A protein surface that mixes exposed strand backbone, hydrophobic side chains and charges of both signs poses a demanding chemical problem. A partner must replace the hydrogen bonds that water makes there, cover the nonpolar groups and place its own charges sensibly. The target here is a KaiB domain protein from Desulfobacterales, and the binder is a nanobody. All structures and outcomes below come from computation, and none rests on a measured affinity.

Target sequence: MTKAINENNQKYTLKLFIAGNEPNSVRAIENIKDILDSNIKDKYKLELIDILTDFQSAIDHGVLVTPMLIIIEPPPETTIIGSMSDAEKLKAALRIK

Starting nanobody: QVQLQESGGGLVQAGGSLRLSCAASGRTSSLRTMGWFRKAPGKEREFVAAINLDDGRTYYADSVKGRFAFSRDNAKNTVYLQMNSLKPEDTAVYYCVATEYVLNRGPIDRFYQYWGQGTQVTVSS

Backbone model:
């Protein structure tokens, strides 16, 4: 039985790996911020990691493609690849509805 | 929105010190990172320093490391840049910047959503 998690005190921690000004990276930043602000405003922290300036962080997290979103909190860790144009995919991964 | 106001710029002799301040106002509770960029005539805009507002970690450009120190007040709405051992090449307009993103490294200017008007720092030899 799958239970949706939508508690007022739930906090979300996310990391978005991008590559410089690559168009999909630019789109991912915009799309993700819009989705997060529309659904879990003030309940999240989003870290932006540019692999062109922090390649070691990409290695440490096993990042093979960009843009790549890793949802750290709530567990379990979930990975979403791409520009995040599909808002329902991200909302499902965050377990909100 | 967020507005940023710099102060503390001015003229100083080489080897001297200045302390820049940046006050944030507006919807500041969502800010996660604040920092400084600088622009000298004929040069590209350059990252100087940043501070993570959640845990206080600081990041510095190599050119200022060991000479500049970032700090903030307890309210998190004002940050300071202590600039010591100033050199003529530090002469620039210094811009306070802020963003809602957590930045772990790679002080890329387009990640900063808010920019102040700038304060002039002039270091004479």
């Amino acid at each position: 039985m799958t239970k949706a998690i939508n508690e007022n005190n739930q906090k979300y921690t996310l990391k978005l790996f991008i590559a410089g000004n690559e168009p999909n990276s630019v789109r991912a930043i915009e799309n993700i911020k819009d989705i997060l602000d529309s659904n879990i405003k003030d309940k999240y922290k989003l870290e932006l990691i540019d692999i062109l300036t922090d390649f070691q962080s990409a290695i440490d997290h096993g990042v093979l493609v960009t843009p790549m979103l890793i949802i750290i909190e709530p567990p379990p860790e979930t990975t979403i690849i791409g520009s995040m144009s599909d808002a329902e995919k991200l909302k499902a991964a965050l377990r909100i509805k | 929105q967020v507005q940023l106001q710099e102060s503390g710029g001015g003229l100083v002799q080489a080897g001297g010190s200045l302390r820049l301040s940046c006050a944030a106002s507006g919807r500041t509770s969502s800010l996660r990172t604040m920092g400084w960029f600088r622009k000298a005539p004929g040069k590209e805009r350059e990252f100087v320093a940043a501070i993570n507002l959640d845990d206080g970690r600081t990041y510095y450009a190599d050119s200022v490391k060991g000479r500049f120190a970032f700090s903030r007040d307890n309210a998190k709405n004002t940050v300071y840049l202590q600039m010591n051992s100033l050199k003529p090449e530090d002469t620039a307009v210094y811009y306070c910047v802020a963003t809602e993103y957590v930045l772990n490294r790679g002080p890329i200017d387009r990640f900063y959503q808010y920019w102040g008007q700038g304060t002039q720092v002039t270091v004479s030899s």

Residues are numbered sequentially along each chain, without an antibody numbering scheme. At the start, most contacts come from the nanobody's third binding loop, CDR3. Its Val102 makes backbone hydrogen bonds with Leu46 and Leu48 in a target strand, with binder Tyr101 and Phe111 packed nearby. Each variant is made from the best design so far and compared with it.

The first variant combines three CDR3 mutations: glutamate 100 to lysine, glycine 106 to lysine and isoleucine 108 to phenylalanine. It is predicted to bind far worse and is set aside. Originally, Glu100 forms a salt bridge with target Lys33, Gly106 grazes target Thr53, and Ile108 rests against target Asp50. The variant has no reliable pose, so its contacts are unknown. Reversing the charge beside Lys33 is a plausible cost, but the three effects cannot be separated.

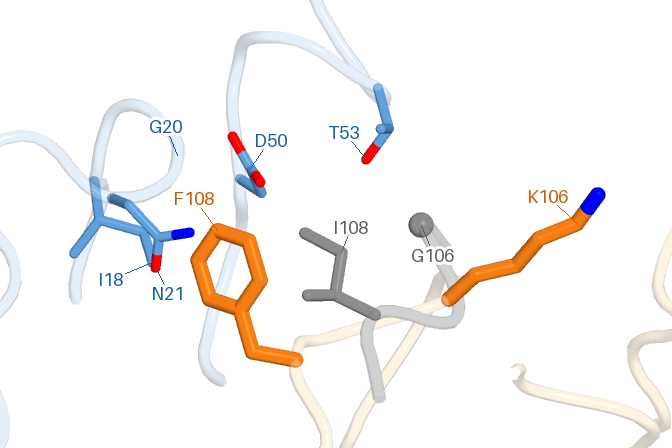
Isoleucine 108 to phenylalanine and glycine 106 to lysine near target Asp50 and Thr53, with old side chains gray, new ones orange and target residues blue. Here and below, any dashes link polar atoms that lie close in one sampled model; some don't hold up in repeat predictions, and the text doesn't count them.

With tyrosine 101 to methionine, also in CDR3, predicted affinity decreases sharply. The tyrosine lies against target Lys33, Leu46 and Leu48, bridging a helix and a strand, whereas the methionine variant cannot be placed with confidence. Methionine is hydrophobic too, so the site probably needs something more particular, such as a broad, rigid ring. Tyrosine stays.

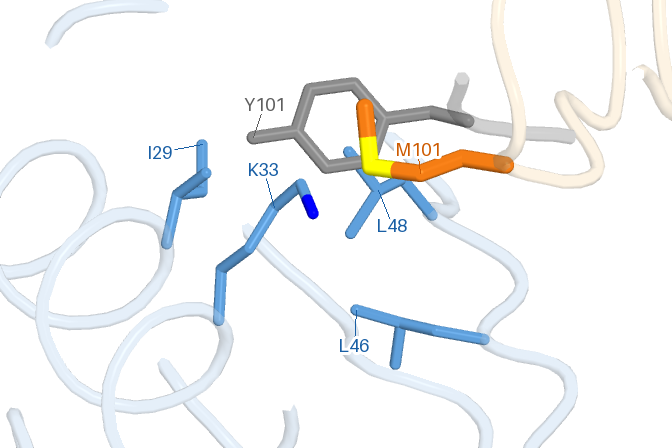
Tyrosine 101 to methionine, with target Ile29, Lys33, Leu46 and Leu48.

Changing phenylalanine 111 to leucine in CDR3 gives a variant that is inferior by the score. The ring reaches target Ile18, Leu48 and Asp50, while leucine retains only Leu48. Binder Asn104 also shifts its hydrogen bond from target Glu47 to target Asp54. The smaller side chain appears to cover too little of the hydrophobic patch, and phenylalanine is retained.

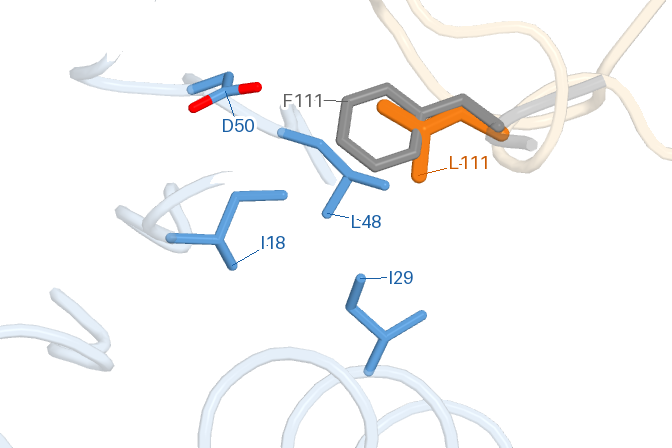
Phenylalanine 111 to leucine, with target Ile18, Ile29, Leu48 and Asp50.

The next variant, proline 107 to threonine, is predicted to bind better and becomes the best design so far. Neither residue makes a steady contact with the target at this stage, and the variant loses both Asn104's hydrogen bond to target Glu47 and Arg105's salt bridge to target Asp54. The contacts do not explain the gain. Removing proline may let the CDR3 backbone settle differently.

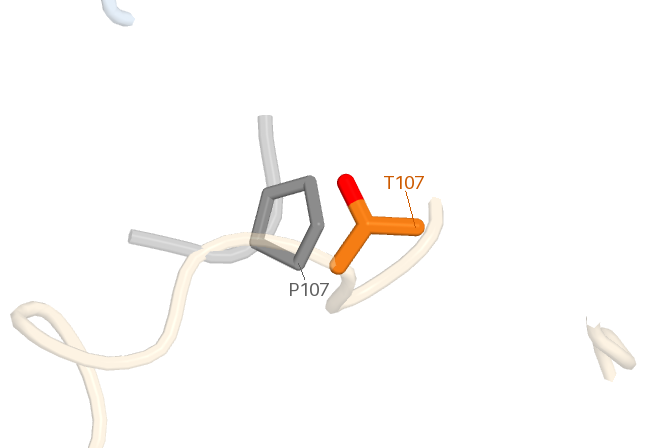
Proline 107 to threonine, with no target residue near enough to draw.

In the second loop, CDR2, aspartate 54 to isoleucine makes predicted affinity decrease steeply. The binder's aspartate pairs with target Lys45, and without it no convincing pose emerges. Isoleucine offers the lysine neither a negative charge nor a hydrogen-bond acceptor, which suggests that this salt bridge helps position the nanobody. The mutation is dropped.

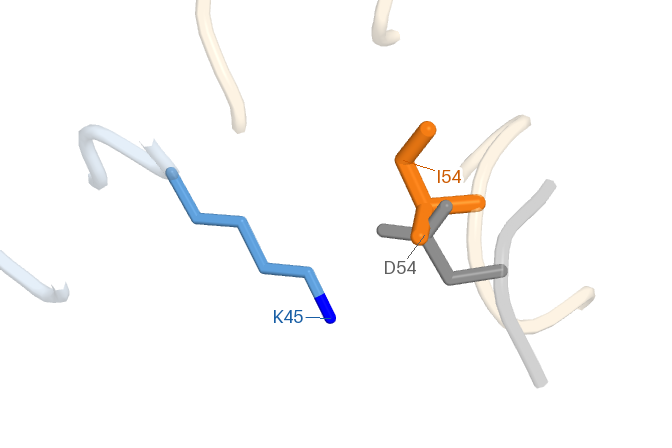
Binder aspartate 54 to isoleucine, beside target Lys45.

Tyrosine 112 to phenylalanine, which removes a hydroxyl group from CDR3, is superior by the score and is carried forward. Neither ring touches the target steadily. However, binder Tyr101 and Phe111 now both reach Ile29 on the target helix, and Asn104 regains its hydrogen bond to target Glu47. The benefit seems indirect, perhaps a better seating of the loop.

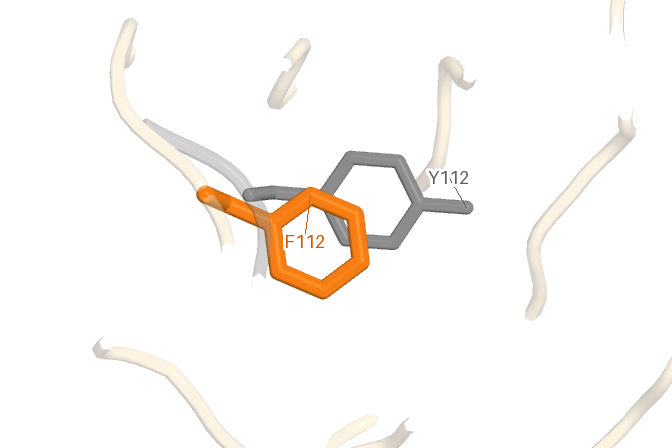
Tyrosine 112 to phenylalanine, with no target residue in drawing range.

Two mutations in the first loop, CDR1, arginine 27 to threonine and arginine 32 to glycine, now accompany tyrosine 101 to aspartate. The variant is predicted to bind much worse and is discarded. Position 27 has no steady contact before or after. Glycine removes a positive charge beside target Lys45, but also most of the packing there. Asp101 forms a salt bridge with target Lys33 while giving up target Ile29 and Leu46, and the salt bridges of binder Asp54 and Glu100 disappear. Losing the ring is a likely contributor, given the methionine result, though it is not isolated here.

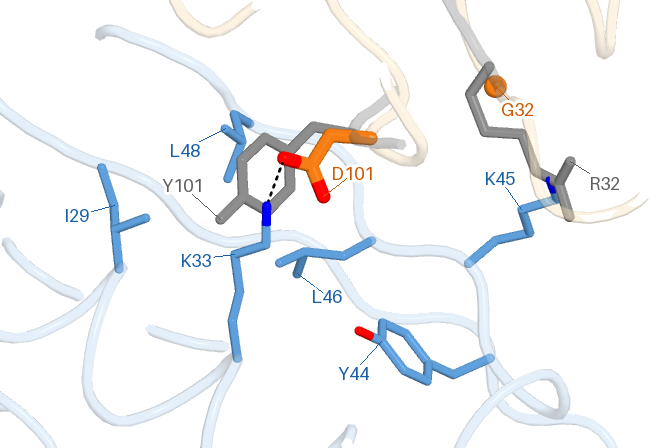
Tyrosine 101 to aspartate and arginine 32 to glycine, with target Ile29, Lys33, Lys45, Leu46 and Leu48.

Predicted affinity increases with arginine 105 to lysine in CDR3, so this mutation joins the best design so far. Arginine leans on target Asp54, whereas lysine keeps the positive charge but makes no lasting contact. Binder Arg27 also comes close to target Lys41, a like charge. Neither change accounts for the improvement.

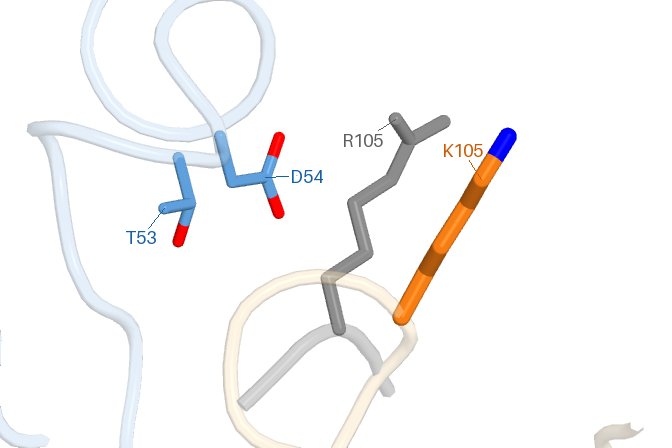
Arginine 105 to lysine, near target Thr53 and Asp54.

Aspartate 54 to tyrosine, leucine 103 to phenylalanine and glutamine 113 to tyrosine together are far inferior by the score, and none is kept. Beforehand, binder Asp54 pairs with target Lys45, while in CDR3 Leu103 packs against target Leu48 and Gln113 brushes target Lys33. No dependable pose is found afterward. Losing the aspartate could be enough, so this says little about the two new CDR3 rings.

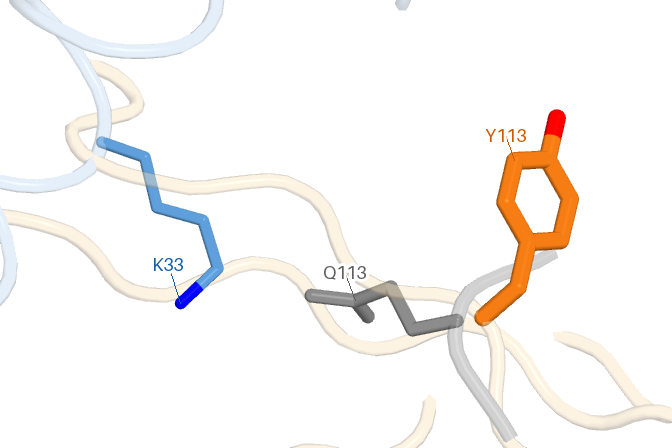
Glutamine 113 to tyrosine near target Lys33, with the variant overlaid on the earlier design's pose.

With arginine 110 to threonine in CDR3, the nanobody is predicted to bind worse. By this stage the arginine lies against target Asp50 and forms a salt bridge with it. Threonine, short and neutral, makes no steady contact. Reach and positive charge probably both help here, and arginine remains.

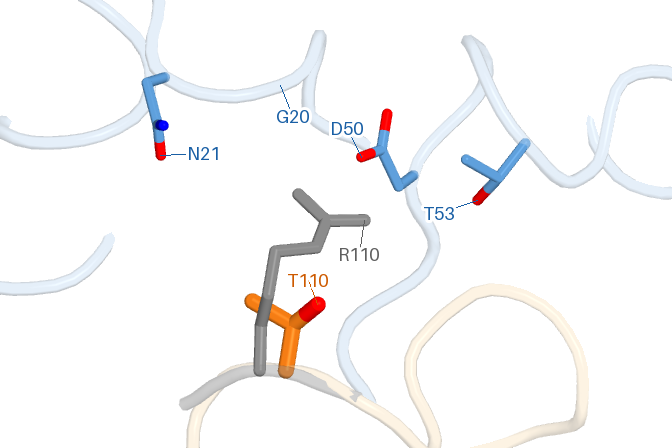
Arginine 110 to threonine, with target Gly20, Asn21, Asp50 and Thr53.

Next come aspartate 54 to serine, glycine 106 to isoleucine and phenylalanine 111 to methionine, and predicted affinity decreases greatly. The original residues supply the salt bridge to target Lys45, a backbone hydrogen bond to target Thr53, and packing on target Ile18, Ile29 and Leu48, respectively. The variant's pose is too uncertain to interpret. Any of the mutations could be responsible, and all are left behind.

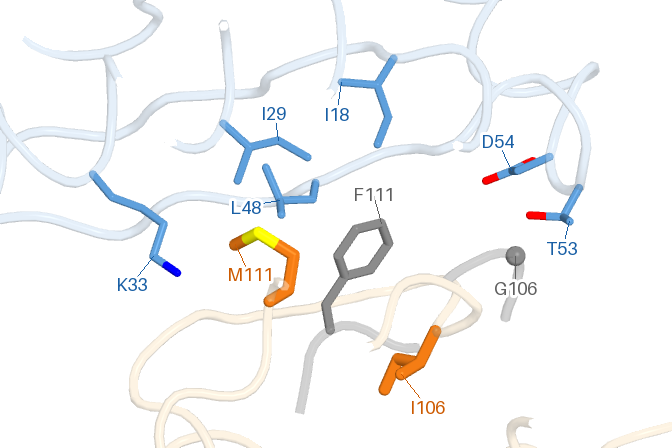
Phenylalanine 111 to methionine and glycine 106 to isoleucine, with target Ile18, Ile29, Leu48 and Thr53.

A variant with arginine 27 to histidine and arginine 32 to tyrosine in CDR1, plus asparagine 52 to arginine in CDR2, is predicted to bind better. It becomes the best design so far. Where Arg27 sat uneasily near target Lys41, histidine packs against it and hydrogen-bonds to target Asp42. Tyr32 preserves the arginine's contacts with target Lys45 and the Tyr44 backbone, adds packing on target Asn6 and Tyr44, and hydrogen-bonds to target Asn8. Arg52 forms a salt bridge with target Glu47, where asparagine had no steady partner. Binder Ala24 and Thr28 also engage the target's N-terminal segment around Ile5. Moving positive charge away from lysines and toward a glutamate makes chemical sense, but the credit belongs to the trio.

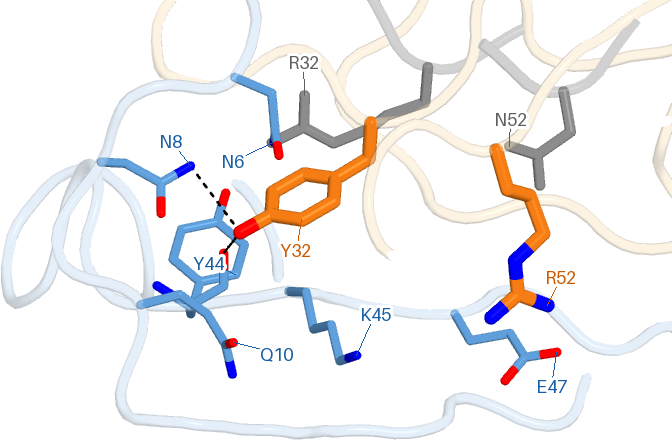
Arginine 32 to tyrosine and asparagine 52 to arginine, with target Asn6, Asn8, Tyr44, Lys45 and Glu47.

Glycine 106 to leucine, made alone, is far inferior by the score and is not adopted. The backbone hydrogen bond to target Thr53 vanishes, and leucine finds no steady contact of its own. Binder Arg110 picks up target Gly20 and Asn21, but more distant contacts with target Ile5, Asn8 and Lys41 are lost. Glycine may allow a CDR3 conformation that residues with side chains adopt poorly.

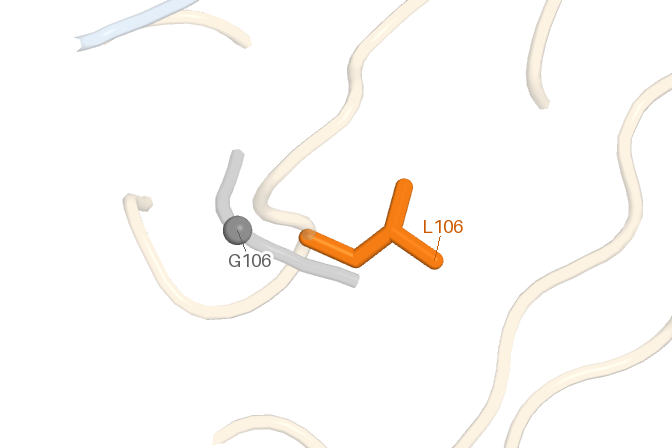
Glycine 106 to leucine, with the old binder overlaid on the new pose and no target residue close enough to draw.

Predicted affinity decreases markedly with tyrosine 32 to valine, leucine 53 to lysine and glycine 106 to arginine, so this variant is set aside. Val32 only skims target Lys45, and Lys53 in CDR2 gives up leucine's packing on target Asn6. The pose shifts, and binder His27 leaves target Lys41 and Asp42. Arg106 retains the backbone hydrogen bond to target Thr53, so that bond alone does not secure a good outcome. The blame cannot be assigned to one mutation.

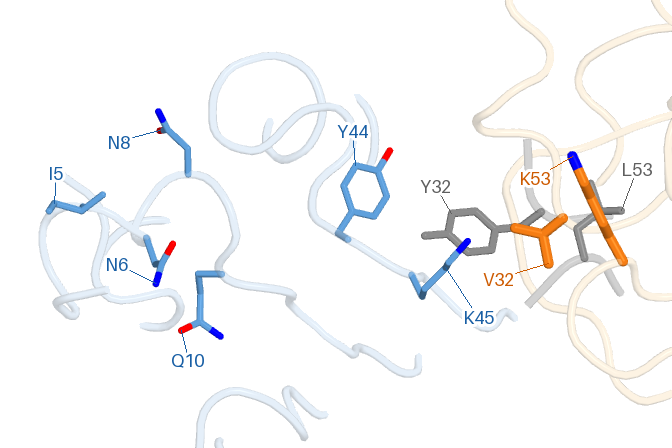
Tyrosine 32 to valine and leucine 53 to lysine, with target Ile5, Asn6, Asn8, Tyr44 and Lys45.

Serine 30 to arginine, asparagine 104 to valine and phenylalanine 111 to tryptophan give a variant predicted to bind far worse, and it is not kept. In CDR1, Arg30 trades serine's hydrogen bond to target Asp42 for salt bridges with target Asp37 and Asp42, but approaches target Lys33 and Lys41. Binder His27 and Ser29 lose their bonds to that same Asp42. Val104 cannot make asparagine's side-chain hydrogen bonds to target Glu47 and the Leu48 backbone. Trp111 touches the same residues as phenylalanine. Disrupted polar contacts may outweigh the new salt bridges, and tryptophan's own effect is unresolved.

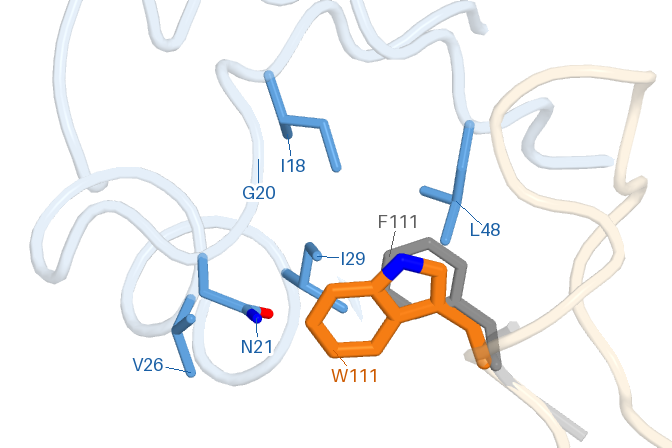
Phenylalanine 111 to tryptophan, with target Ile18, Val26, Ile29 and Leu48.

Tyrosine 32 to threonine, on its own, is inferior by the score. Threonine makes only glancing contact with target Lys45, losing the tyrosine's interactions with target Asn6, Asn8 and Tyr44. Binder Ala24 and Thr28 also stop packing on target Ile5, and His27 on target Lys41. A hydroxyl on a short side chain apparently cannot replace one carried on a ring, so tyrosine stays.

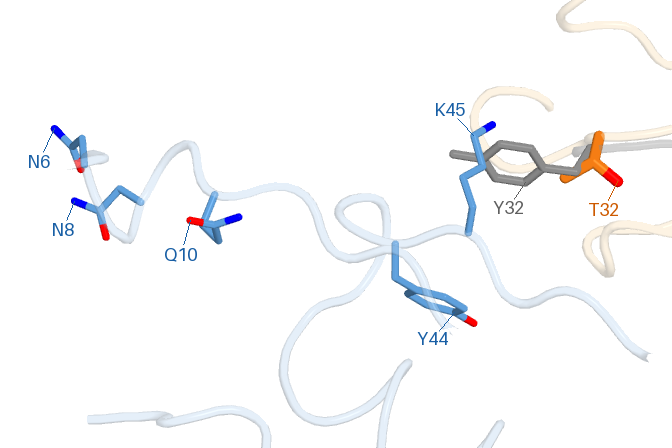
Tyrosine 32 to threonine, with target Asn6, Asn8, Gln10, Tyr44 and Lys45.

The best design overall carries His27, Tyr32, Arg52, Lys105, Thr107 and Phe112. It is predicted to bind far better than the starting nanobody, with a confidently modelled interface. In this complex, Thr107 now hydrogen-bonds to the backbone of target Leu48 and packs along the strand through Asp50.

Final nanobody: QVQLQESGGGLVQAGGSLRLSCAASGHTSSLYTMGWFRKAPGKEREFVAAIRLDDGRTYYADSVKGRFAFSRDNAKNTVYLQMNSLKPEDTAVYYCVATEYVLNKGTIDRFFQYWGQGTQVTVSS

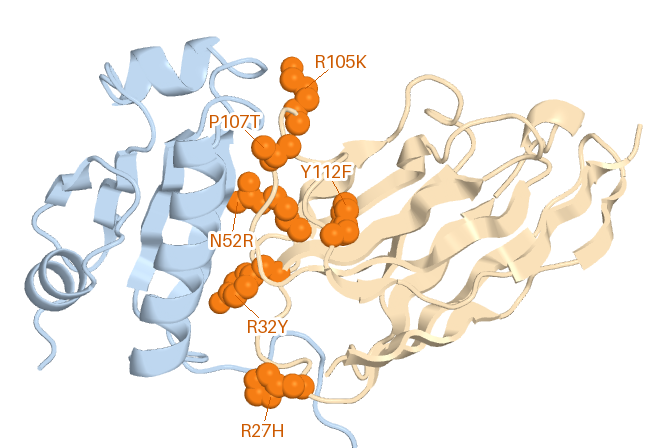
The final complex, with the target pale blue, the binder pale orange and the side chains that differ from the start as orange spheres.

The predictions favor a binder that pairs its backbone with target Leu46 and Leu48, as Val102 does, and covers the adjoining hydrophobic surface with aromatic rings. Binder Tyr101 spans target Ile29, Lys33, Leu46 and Leu48, while Phe111 covers target Ile18, Ile29 and Leu48. Tyr32 links the target's N-terminal segment to its Tyr44 and Lys45, and Gly106 appears to preserve the shape of CDR3.

Around this core, the predictions favor matched charges: binder Asp54 against target Lys45, and binder Arg110 against target Asp50. Binder Glu100 opposite Lys33, Arg52 opposite Glu47, and the hydrogen bonds of His27, Ser30 and Asn104 fit the pattern, although none is tested alone. Lys105 and Phe112 help without steady contact. The changes to avoid are smaller or nonaromatic replacements for the contacting rings, loss of the charges at binder positions 54 and 110, a bulky side chain at 106 and, more tentatively, positive charge beside the target's lysines.